Editing a minibinder against the ribonuclease VapC

The starting design was an 83-residue helical minibinder, modelled with its second and fourth helices against a mostly helical patch of the ribonuclease VapC from Cytophagales.

Target sequence: MSHYLLDTNICIHFLKGEAQLLEKLDAVSIPTCYISELTIAELTYGVARSAPTRQAANRQNLVKIQQLFAGRTLPIADCFELYGSEKARLRSIGRPVDDFDLLIGCTALAHGLTLATRNTRHFAELQGIRLENWIDDISEIAAPGNV

Starting binder sequence: QSFIELLKKSANVKNFADYMLVKEFLKKELKKALKEGKLKKEEIKKILKSFKKSFLKAVSPKEKKAVKRVAERYVKRALKELR

This is the structural model for those sequences.
Amino acid sequence: MSHYLLDTNICIHFLKGEAQLLEKLDAVSIPTCYISELTIAELTYGVARSAPTRQAANRQNLVKIQQLFAGRTLPIADCFELYGSEKARLRSIGRPVDDFDLLIGCTALAHGLTLATRNTRHFAELQGIRLENWIDDISEIAAPGNV
Amino acid sequence: QSFIELLKKSANVKNFADYMLVKEFLKKELKKALKEGKLKKEEIKKILKSFKKSFLKAVSPKEKKAVKRVAERYVKRALKELR
Repeated sequence: MSHYLLDTNICIHFLKGEAQLLEKLDAVSIPTCYISELTIAELTYGVARSAPTRQAANRQNLVKIQQLFAGRTLPIADCFELYGSEKARLRSIGRPVDDFDLLIGCTALAHGLTLATRNTRHFAELQGIRLENWIDDISEIAAPGNV
Repeated sequence: QSFIELLKKSANVKNFADYMLVKEFLKKELKKALKEGKLKKEEIKKILKSFKKSFLKAVSPKEKKAVKRVAERYVKRALKELR
């Protein structure tokens, strides 16, 4: 049974009410899904940037994410050894990765998780990473035209 | 009372995040209540039906088809496990 780290874009798409993500999360089961502390930080920034008329609702959504992933929100410090070694390796071969992506990808590696993301190409250079695109590839698999 | 509290919780689903929170809560509490003899199978069926109905009421017409599939699949599986 696969266990997953959900990147922030997956959480945002879920909060927007995309039914295809609901079906995927139901199929894999929420207890197999994790998020990073970095996702909480990014969603907190999203609340602060939102229009005043949306901030209360967006704060409520953040609290629900924190509740849903209580006990499955991973500290970024868990990946620091991998982050250091992968960053040095990637720089030495002229293929640097953005630090947010690197921290998320290395968190997935440190915990043996498959990273669920729309941006699989951002992580392709990380050694040993397993990737799934839950936005574009779900659309192909769940397409109603295949009856 | 435990049945009444669970029924109230199952009827309070307003969006997808609520659905997932309440589903995980109900999975734990209904298994526990059945194992401990605190709820009858008929009461568990009522709670599961209330949960499905509440979620279907909370979603937009565009989303209802997919949501119905997901909620019916969960309720069907949960009822099957009561046997």

The binder's Phe16, Tyr19, Met20 and Leu21 on helix 2, Phe55 on helix 3 and Val70 on helix 4 lay against a surface that included the target's Phe14, Leu22 and Leu68. Salt bridges joined the binder's Asp18, Lys23, Arg69 and Arg73 to the target's Lys64, Glu23 and Asp26. Every effect below came from comparing predicted complexes, so structures and outcomes alike were computed, not measured. Each round tested an edit on the running best, which was initially this design.

If the binder took on K23Y, its engagement with the target was predicted to be severely impaired. Lys23, on helix 2, had formed a salt bridge with the target's Asp26. Tyrosine removed the positive charge and put a bulky ring in its place, which probably suited that acidic neighbor poorly. The variant could not be placed reliably on the target, and Lys23 stayed.

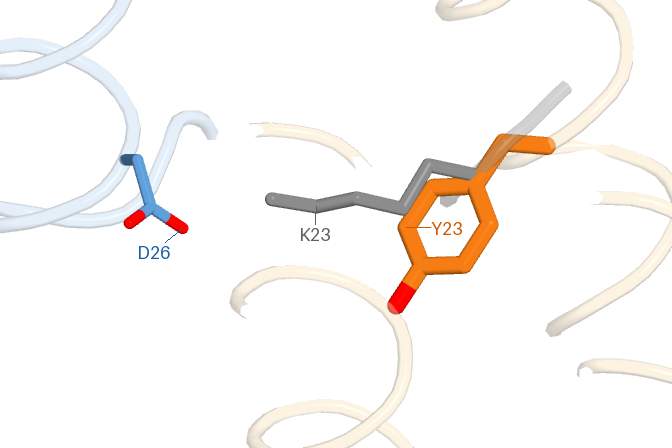
K23Y near the target's Asp26, with the old side chain in gray, the new one in orange and target residues in blue. The close-ups each come from a single predicted structure, whose polar contacts are dashed; the text goes by what most predictions agree on, which may be fewer bonds.

Following Y19N, the modelled complex was far less stable. The ring of Tyr19, also on helix 2, had rested on the target's Leu22. Asparagine is short and polar, so it presumably could not cover that leucine, although the resulting pose was too uncertain to show this. The edit was dropped.

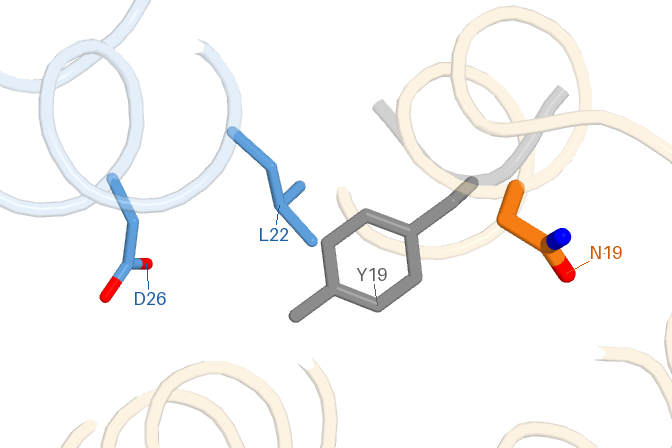
Y19N with the target's Leu22 and Asp26.

Introducing Y19F lowered the predicted affinity, though less drastically. Phenylalanine retained the ring that had met the target's Leu22, yet it too gave no trustworthy pose. Together, the two edits suggested that both the ring and the hydroxyl mattered, but the starting contacts did not reveal what the hydroxyl did. Tyr19 was kept.

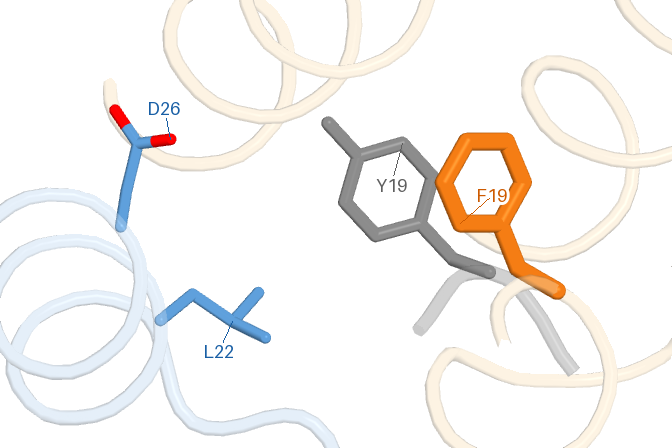
Y19F beside the target's Leu22 and Asp26.

For E63Q, binding was expected to rise sharply. Glu63, on helix 4, had only grazed Gly17 in a target loop, whereas Gln63 made a hydrogen bond to that glycine's backbone. Glutamine has about the same reach as glutamate, but it is neutral and can donate a hydrogen bond. That bond, perhaps helped by the removal of a negative charge near the loop, was a plausible source of the gain. The E63Q design became the running best.

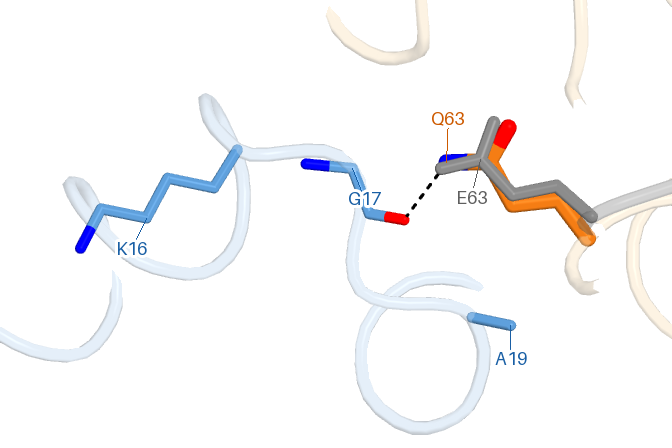
E63Q with the target's Lys16, Gly17 and Ala19.

The computed result for L21W was much weaker binding than the running best. Leu21, on helix 2, had nestled against the target's Lys64, Gln67 and Leu68. Tryptophan's broad, rigid ring system may not have fitted that space, but there was no dependable pose in which to check. Leucine stayed.

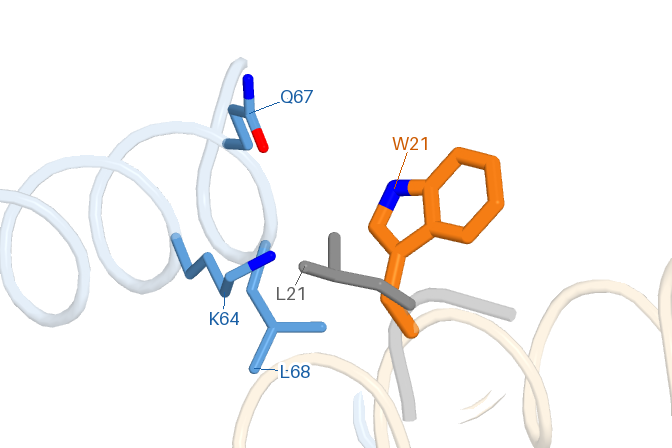
L21W among the target's Lys64, Gln67 and Leu68.

With F16M, the binder's predicted engagement with the target was badly impaired. Phe16, on helix 2, had spread across the target's Phe14, Gly17, Glu18, Ala19 and Leu22. Methionine lost Ala19 while still reaching the others. The penalty suggested that a slim, flexible chain could touch much the same residues without filling the space as a flat ring did. The edit was set aside.

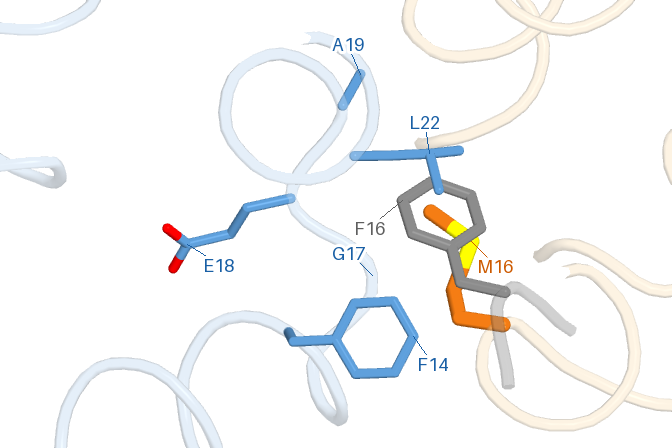
F16M with the target's Phe14, Gly17, Glu18, Ala19 and Leu22.

After F55W, the complex was predicted to be much less stable. Phe55 had reached from helix 3 to the target's Leu22, which the binder's Phe16, Tyr19 and Val70 also touched. A larger ring may have overcrowded that cluster, though the model could not settle on a pose. Phe55 remained.

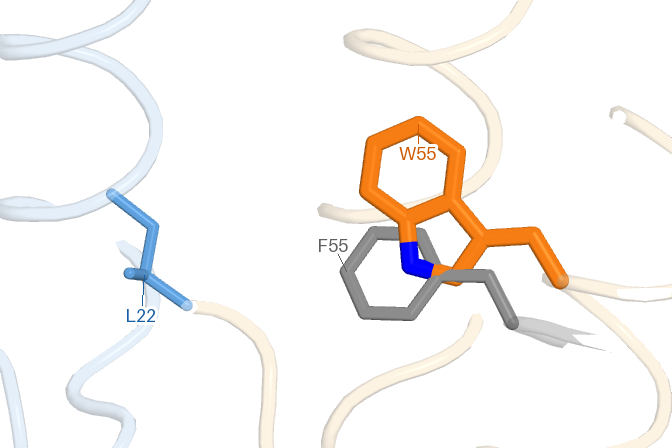
F55W next to the target's Leu22.

Putting A66G into the binder reduced its computed affinity. Ala66, on helix 4, had sat against the target's Ala19 and Glu23, while glycine only brushed Ala19. Elsewhere, the binder's Met20 gained contact with the target's Leu22, Gln63 gained a hydrogen bond to the backbone of the target's Lys16, and Arg73 switched its salt bridge from the target's Asp26 to Glu23. These shifts did not make up the difference. Losing the methyl group probably left a gap, and glycine also tends to loosen helices. Alanine was retained.

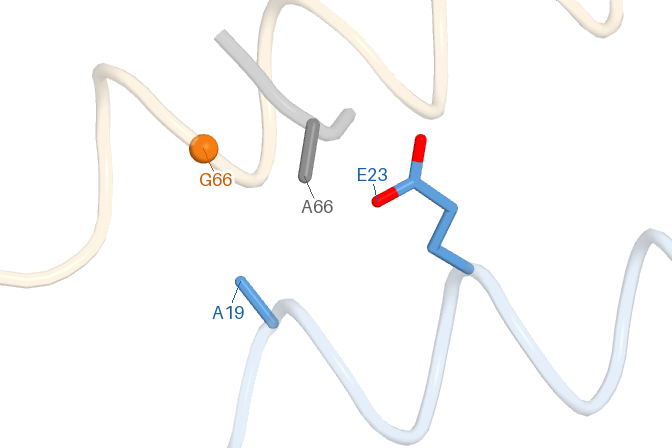
A66G facing the target's Ala19 and Glu23.

For E24Q, the model expected binding to hold about steady. Glu24, on helix 2, had made only glancing contact with the target's Pro31, and Gln24 was just as loosely associated with the target's Leu68 and Arg72. With neither side chain firmly engaged, the charge seemed to matter little here. The running best kept Glu24.

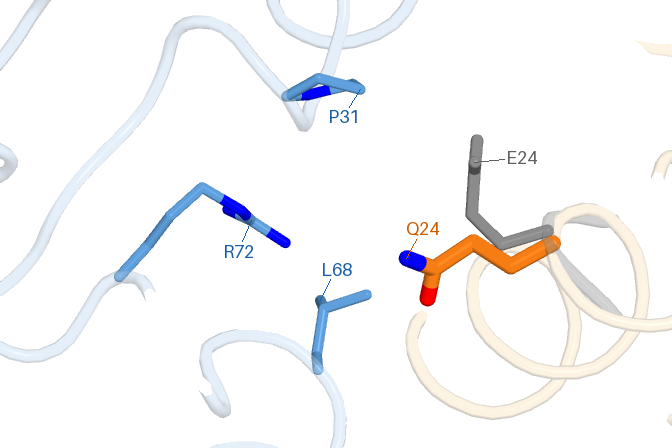
E24Q near the target's Pro31, Leu68 and Arg72.

F55T was computed to bind far more weakly. Threonine made no consistent contact with the target, where phenylalanine had reached Leu22. The binder's Phe16 also lost the target's Glu18 and Ala19, and Met20 lost the target's Leu25, while a new hydrogen bond from the binder's Asn15 to the target's Lys64 did not compensate. Phe55 therefore appeared to help seat helix 2, and both a larger and a smaller replacement had fared badly. It stayed in place.

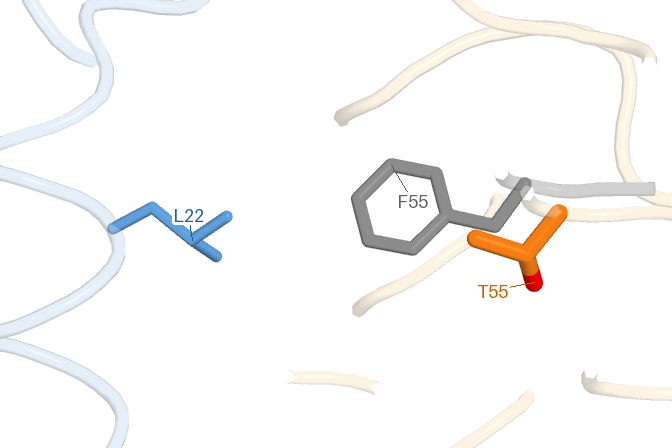
F55T beside the target's Leu22.

If the binder carried R73K, its engagement with the target was likely to be roughly preserved. Arg73, on helix 4, had formed a salt bridge with the target's Asp26, and lysine formed one too. A positive charge on a long side chain apparently sufficed, whichever residue supplied it. With no clear gain, the running best kept arginine.

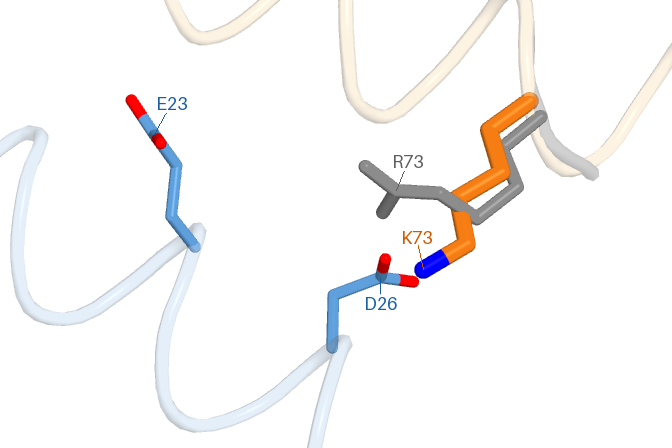
R73K with the target's Glu23 and Asp26.

Following L21Y, the predicted stability of the complex fell steeply. Tyrosine still lay along the target's Lys64 and Gln67, but it lost the contact with Leu68, the purely hydrophobic partner that leucine had enjoyed. Taken with the tryptophan result, this suggested that the spot suited a compact, branched side chain better than a large aromatic one. Leu21 was retained.

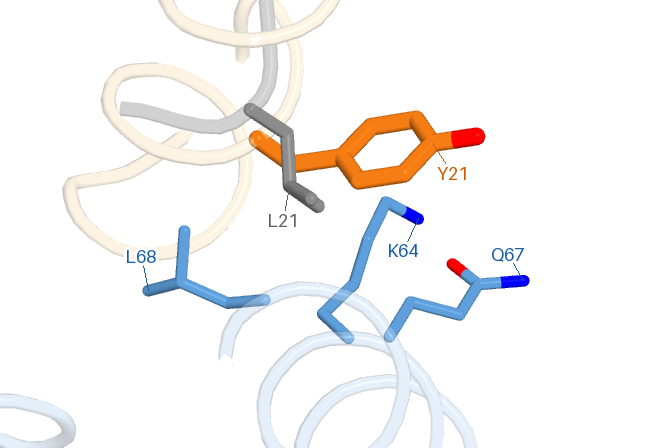
L21Y against the target's Lys64, Gln67 and Leu68.

Introducing F16Y lowered the modelled affinity, though not as far as methionine had. Tyrosine kept all of phenylalanine's partners on the target and added a hydrogen bond to the backbone of Gly17, so the contacts alone did not explain the decline. Possibly the hydroxyl cost more to strip of water and accommodate than its bond repaid. The edit was not carried forward.

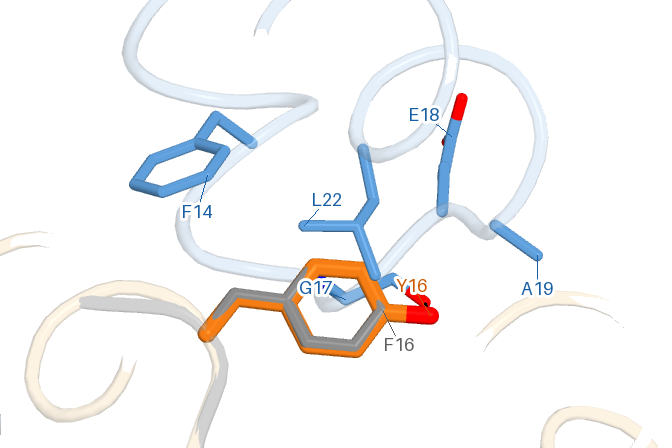
F16Y with the target's Phe14, Gly17, Glu18, Ala19 and Leu22.

For F16L, binding was expected to fall a long way. Leucine is hydrophobic, but shorter than phenylalanine and not flat, and it gave no reliable pose over the target's Phe14 and neighboring loop. Both non-aromatic replacements had now done worse than tyrosine, which pointed to ring shape as the main requirement. Phe16 stayed.

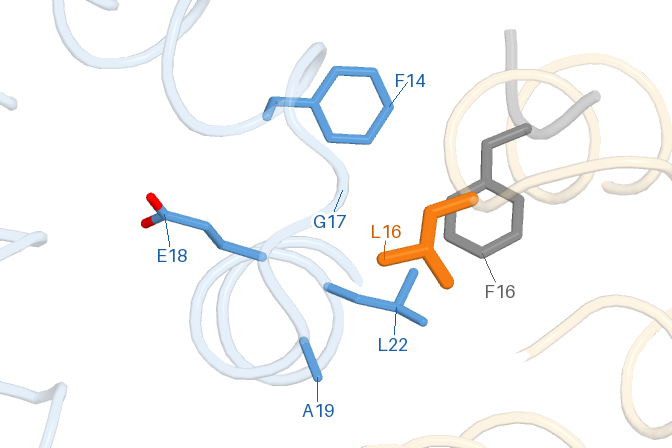
F16L among the target's Phe14, Gly17, Glu18, Ala19 and Leu22.

The computed outcome for Q63I was much weaker binding. Isoleucine's side chain could not replace the hydrogen bond from Gln63 to the backbone of the target's Gly17, and the binder's placement became uncertain. Since isoleucine is also neutral, merely lacking glutamate's charge was evidently not enough, and the long amide side chain itself seemed to matter. Gln63 was kept.

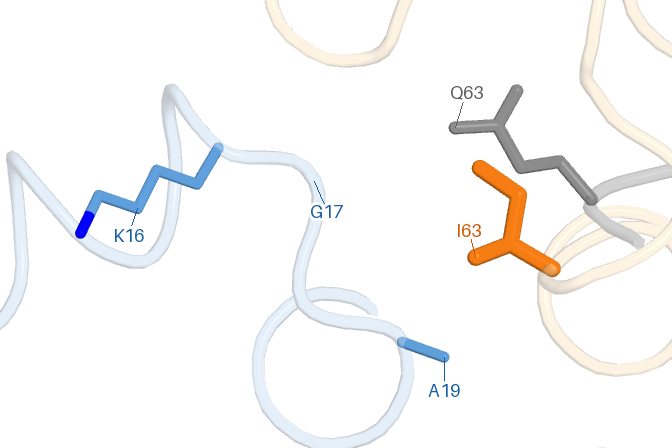
Q63I near the target's Lys16, Gly17 and Ala19.

Once the binder took on A66F, its engagement with the target was predicted to suffer greatly. Phenylalanine still touched the target's Ala19 but lost Glu23, and the binder's Met20 picked up contact with the target's Asp26. The ring was probably too large for this close approach of helix 4. With glycine apparently too small, alanine remained the best fit tried.

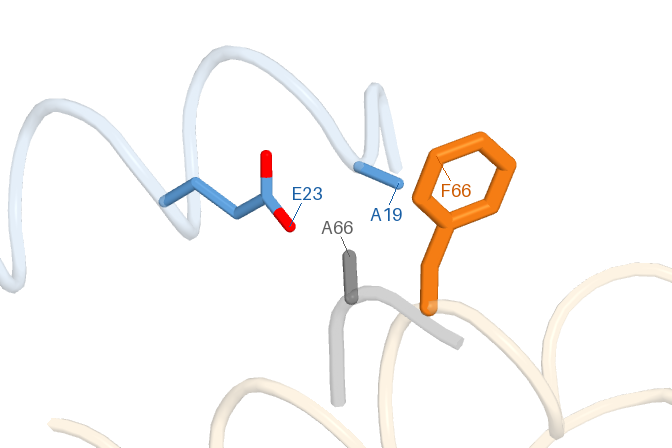
A66F facing the target's Ala19 and Glu23.

After N15Q, the modelled complex was far less stable. Asn15, in the loop leading into helix 2, had only skimmed the target's Lys64, so its contacts did not account for such a loss, and the glutamine variant had no credible pose. Asparagine often caps the start of a helix, which glutamine does poorly, so the cause may have lain within the binder. The edit was discarded.

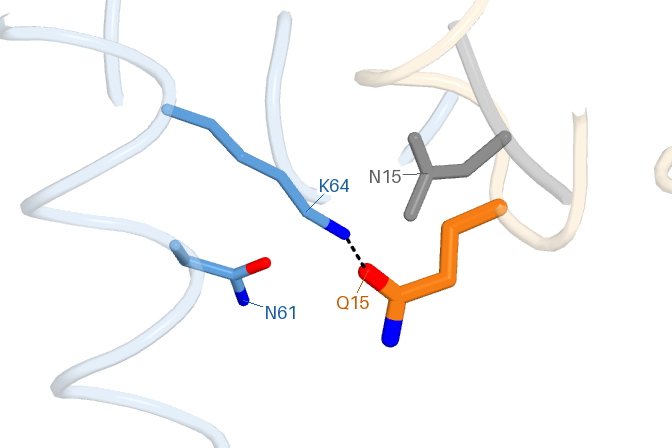
N15Q beside the target's Asn61 and Lys64.

Introducing V67L reduced the predicted affinity. Val67, on helix 4, had hardly reached the target's Leu22, whereas leucine pressed against both Ala19 and Leu22, and the binder's Met20 gained Leu22 as well. However, the binder's Ala66 lost the target's Glu23, and Arg73 lost its salt bridge to the target's Asp26. The extra bulk may have nudged helix 4 out of position, costing more than it added. Valine stayed.

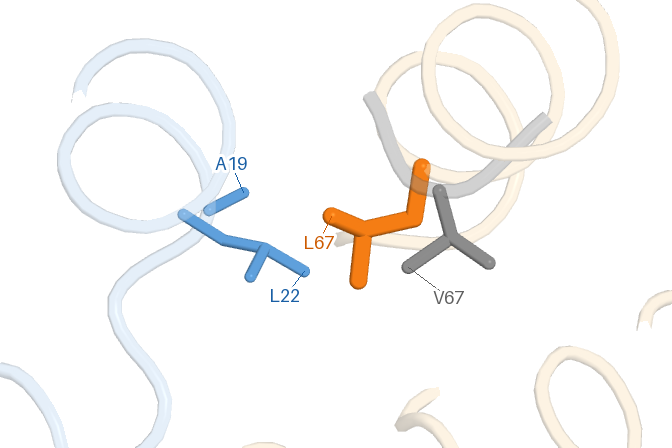
V67L with the target's Ala19 and Leu22.

For A17I, the model expected binding to rise. Ala17, on helix 2, had touched only the target's Lys64. Isoleucine kept that contact and extended to the target's Phe14, Leu15, Ile65 and Leu68, with the rest of the interface essentially intact. It appeared to fill a hydrophobic hollow that alanine had left vacant. The edit joined E63Q in the running best.

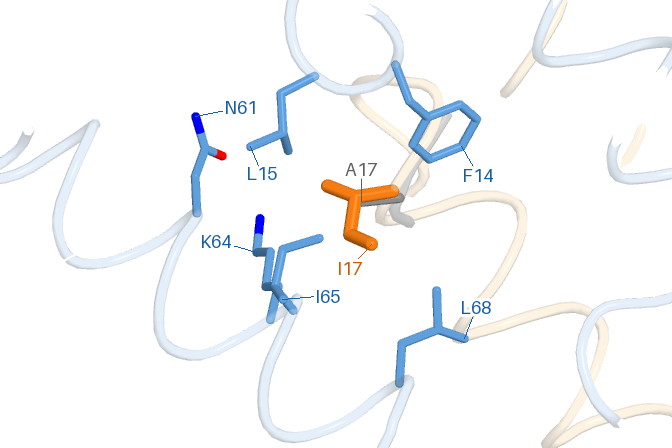
A17I among the target's Phe14, Leu15, Asn61, Lys64, Ile65 and Leu68.

The best design overall was thus E63Q+A17I. It had a confidently modelled interface and was predicted to bind far better than the starting design.

Final binder sequence: QSFIELLKKSANVKNFIDYMLVKEFLKKELKKALKEGKLKKEEIKKILKSFKKSFLKAVSPKQKKAVKRVAERYVKRALKELR

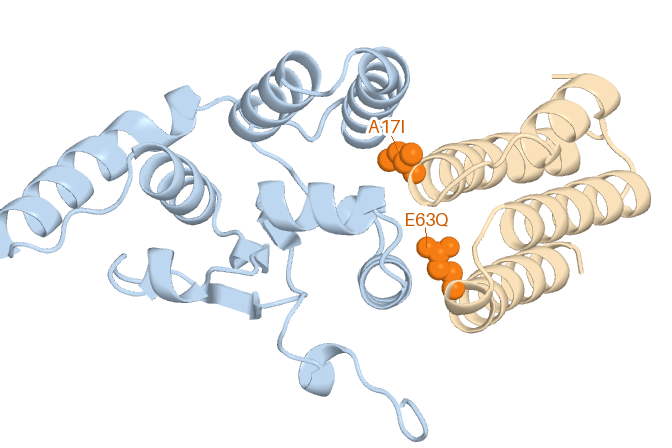
The whole final complex, with the target in pale blue, the binder in pale orange and the side chains changed by E63Q+A17I as orange spheres.

For this target, the predictions favored a closely fitted hydrophobic center. On binder helix 2, that meant phenylalanine at 16 over the target's Phe14 and adjoining loop, isoleucine at 17 reaching toward the target's Leu15 and Ile65, and leucine at 21 against the target's Leu68. The binder's Tyr19 and Phe55 were the preferred cover for the target's Leu22. Met20 and Val70 also contributed contacts, but neither was varied.

Around that center, the predictions favored glutamine at binder position 63 for the backbone of the target's Gly17, and positive side chains facing the target's Asp26, with lysine at 23 and either arginine or lysine at 73. The binder's Asp18 and Arg69 held salt bridges to the target's Lys64 and Glu23 but went untested. Alanine at binder position 66, valine at 67 and asparagine at 15 were best left alone, while 24 accepted glutamate or glutamine.

The predictions argued against non-aromatic replacements at binder positions 16, 19 and 55, against adding a hydroxyl at 16 or removing it at 19, and against extra bulk at 21, 55, 66 and 67. A larger side chain improved predicted binding only at 17, where it seemed to find empty hydrophobic space without displacing the contacts already there.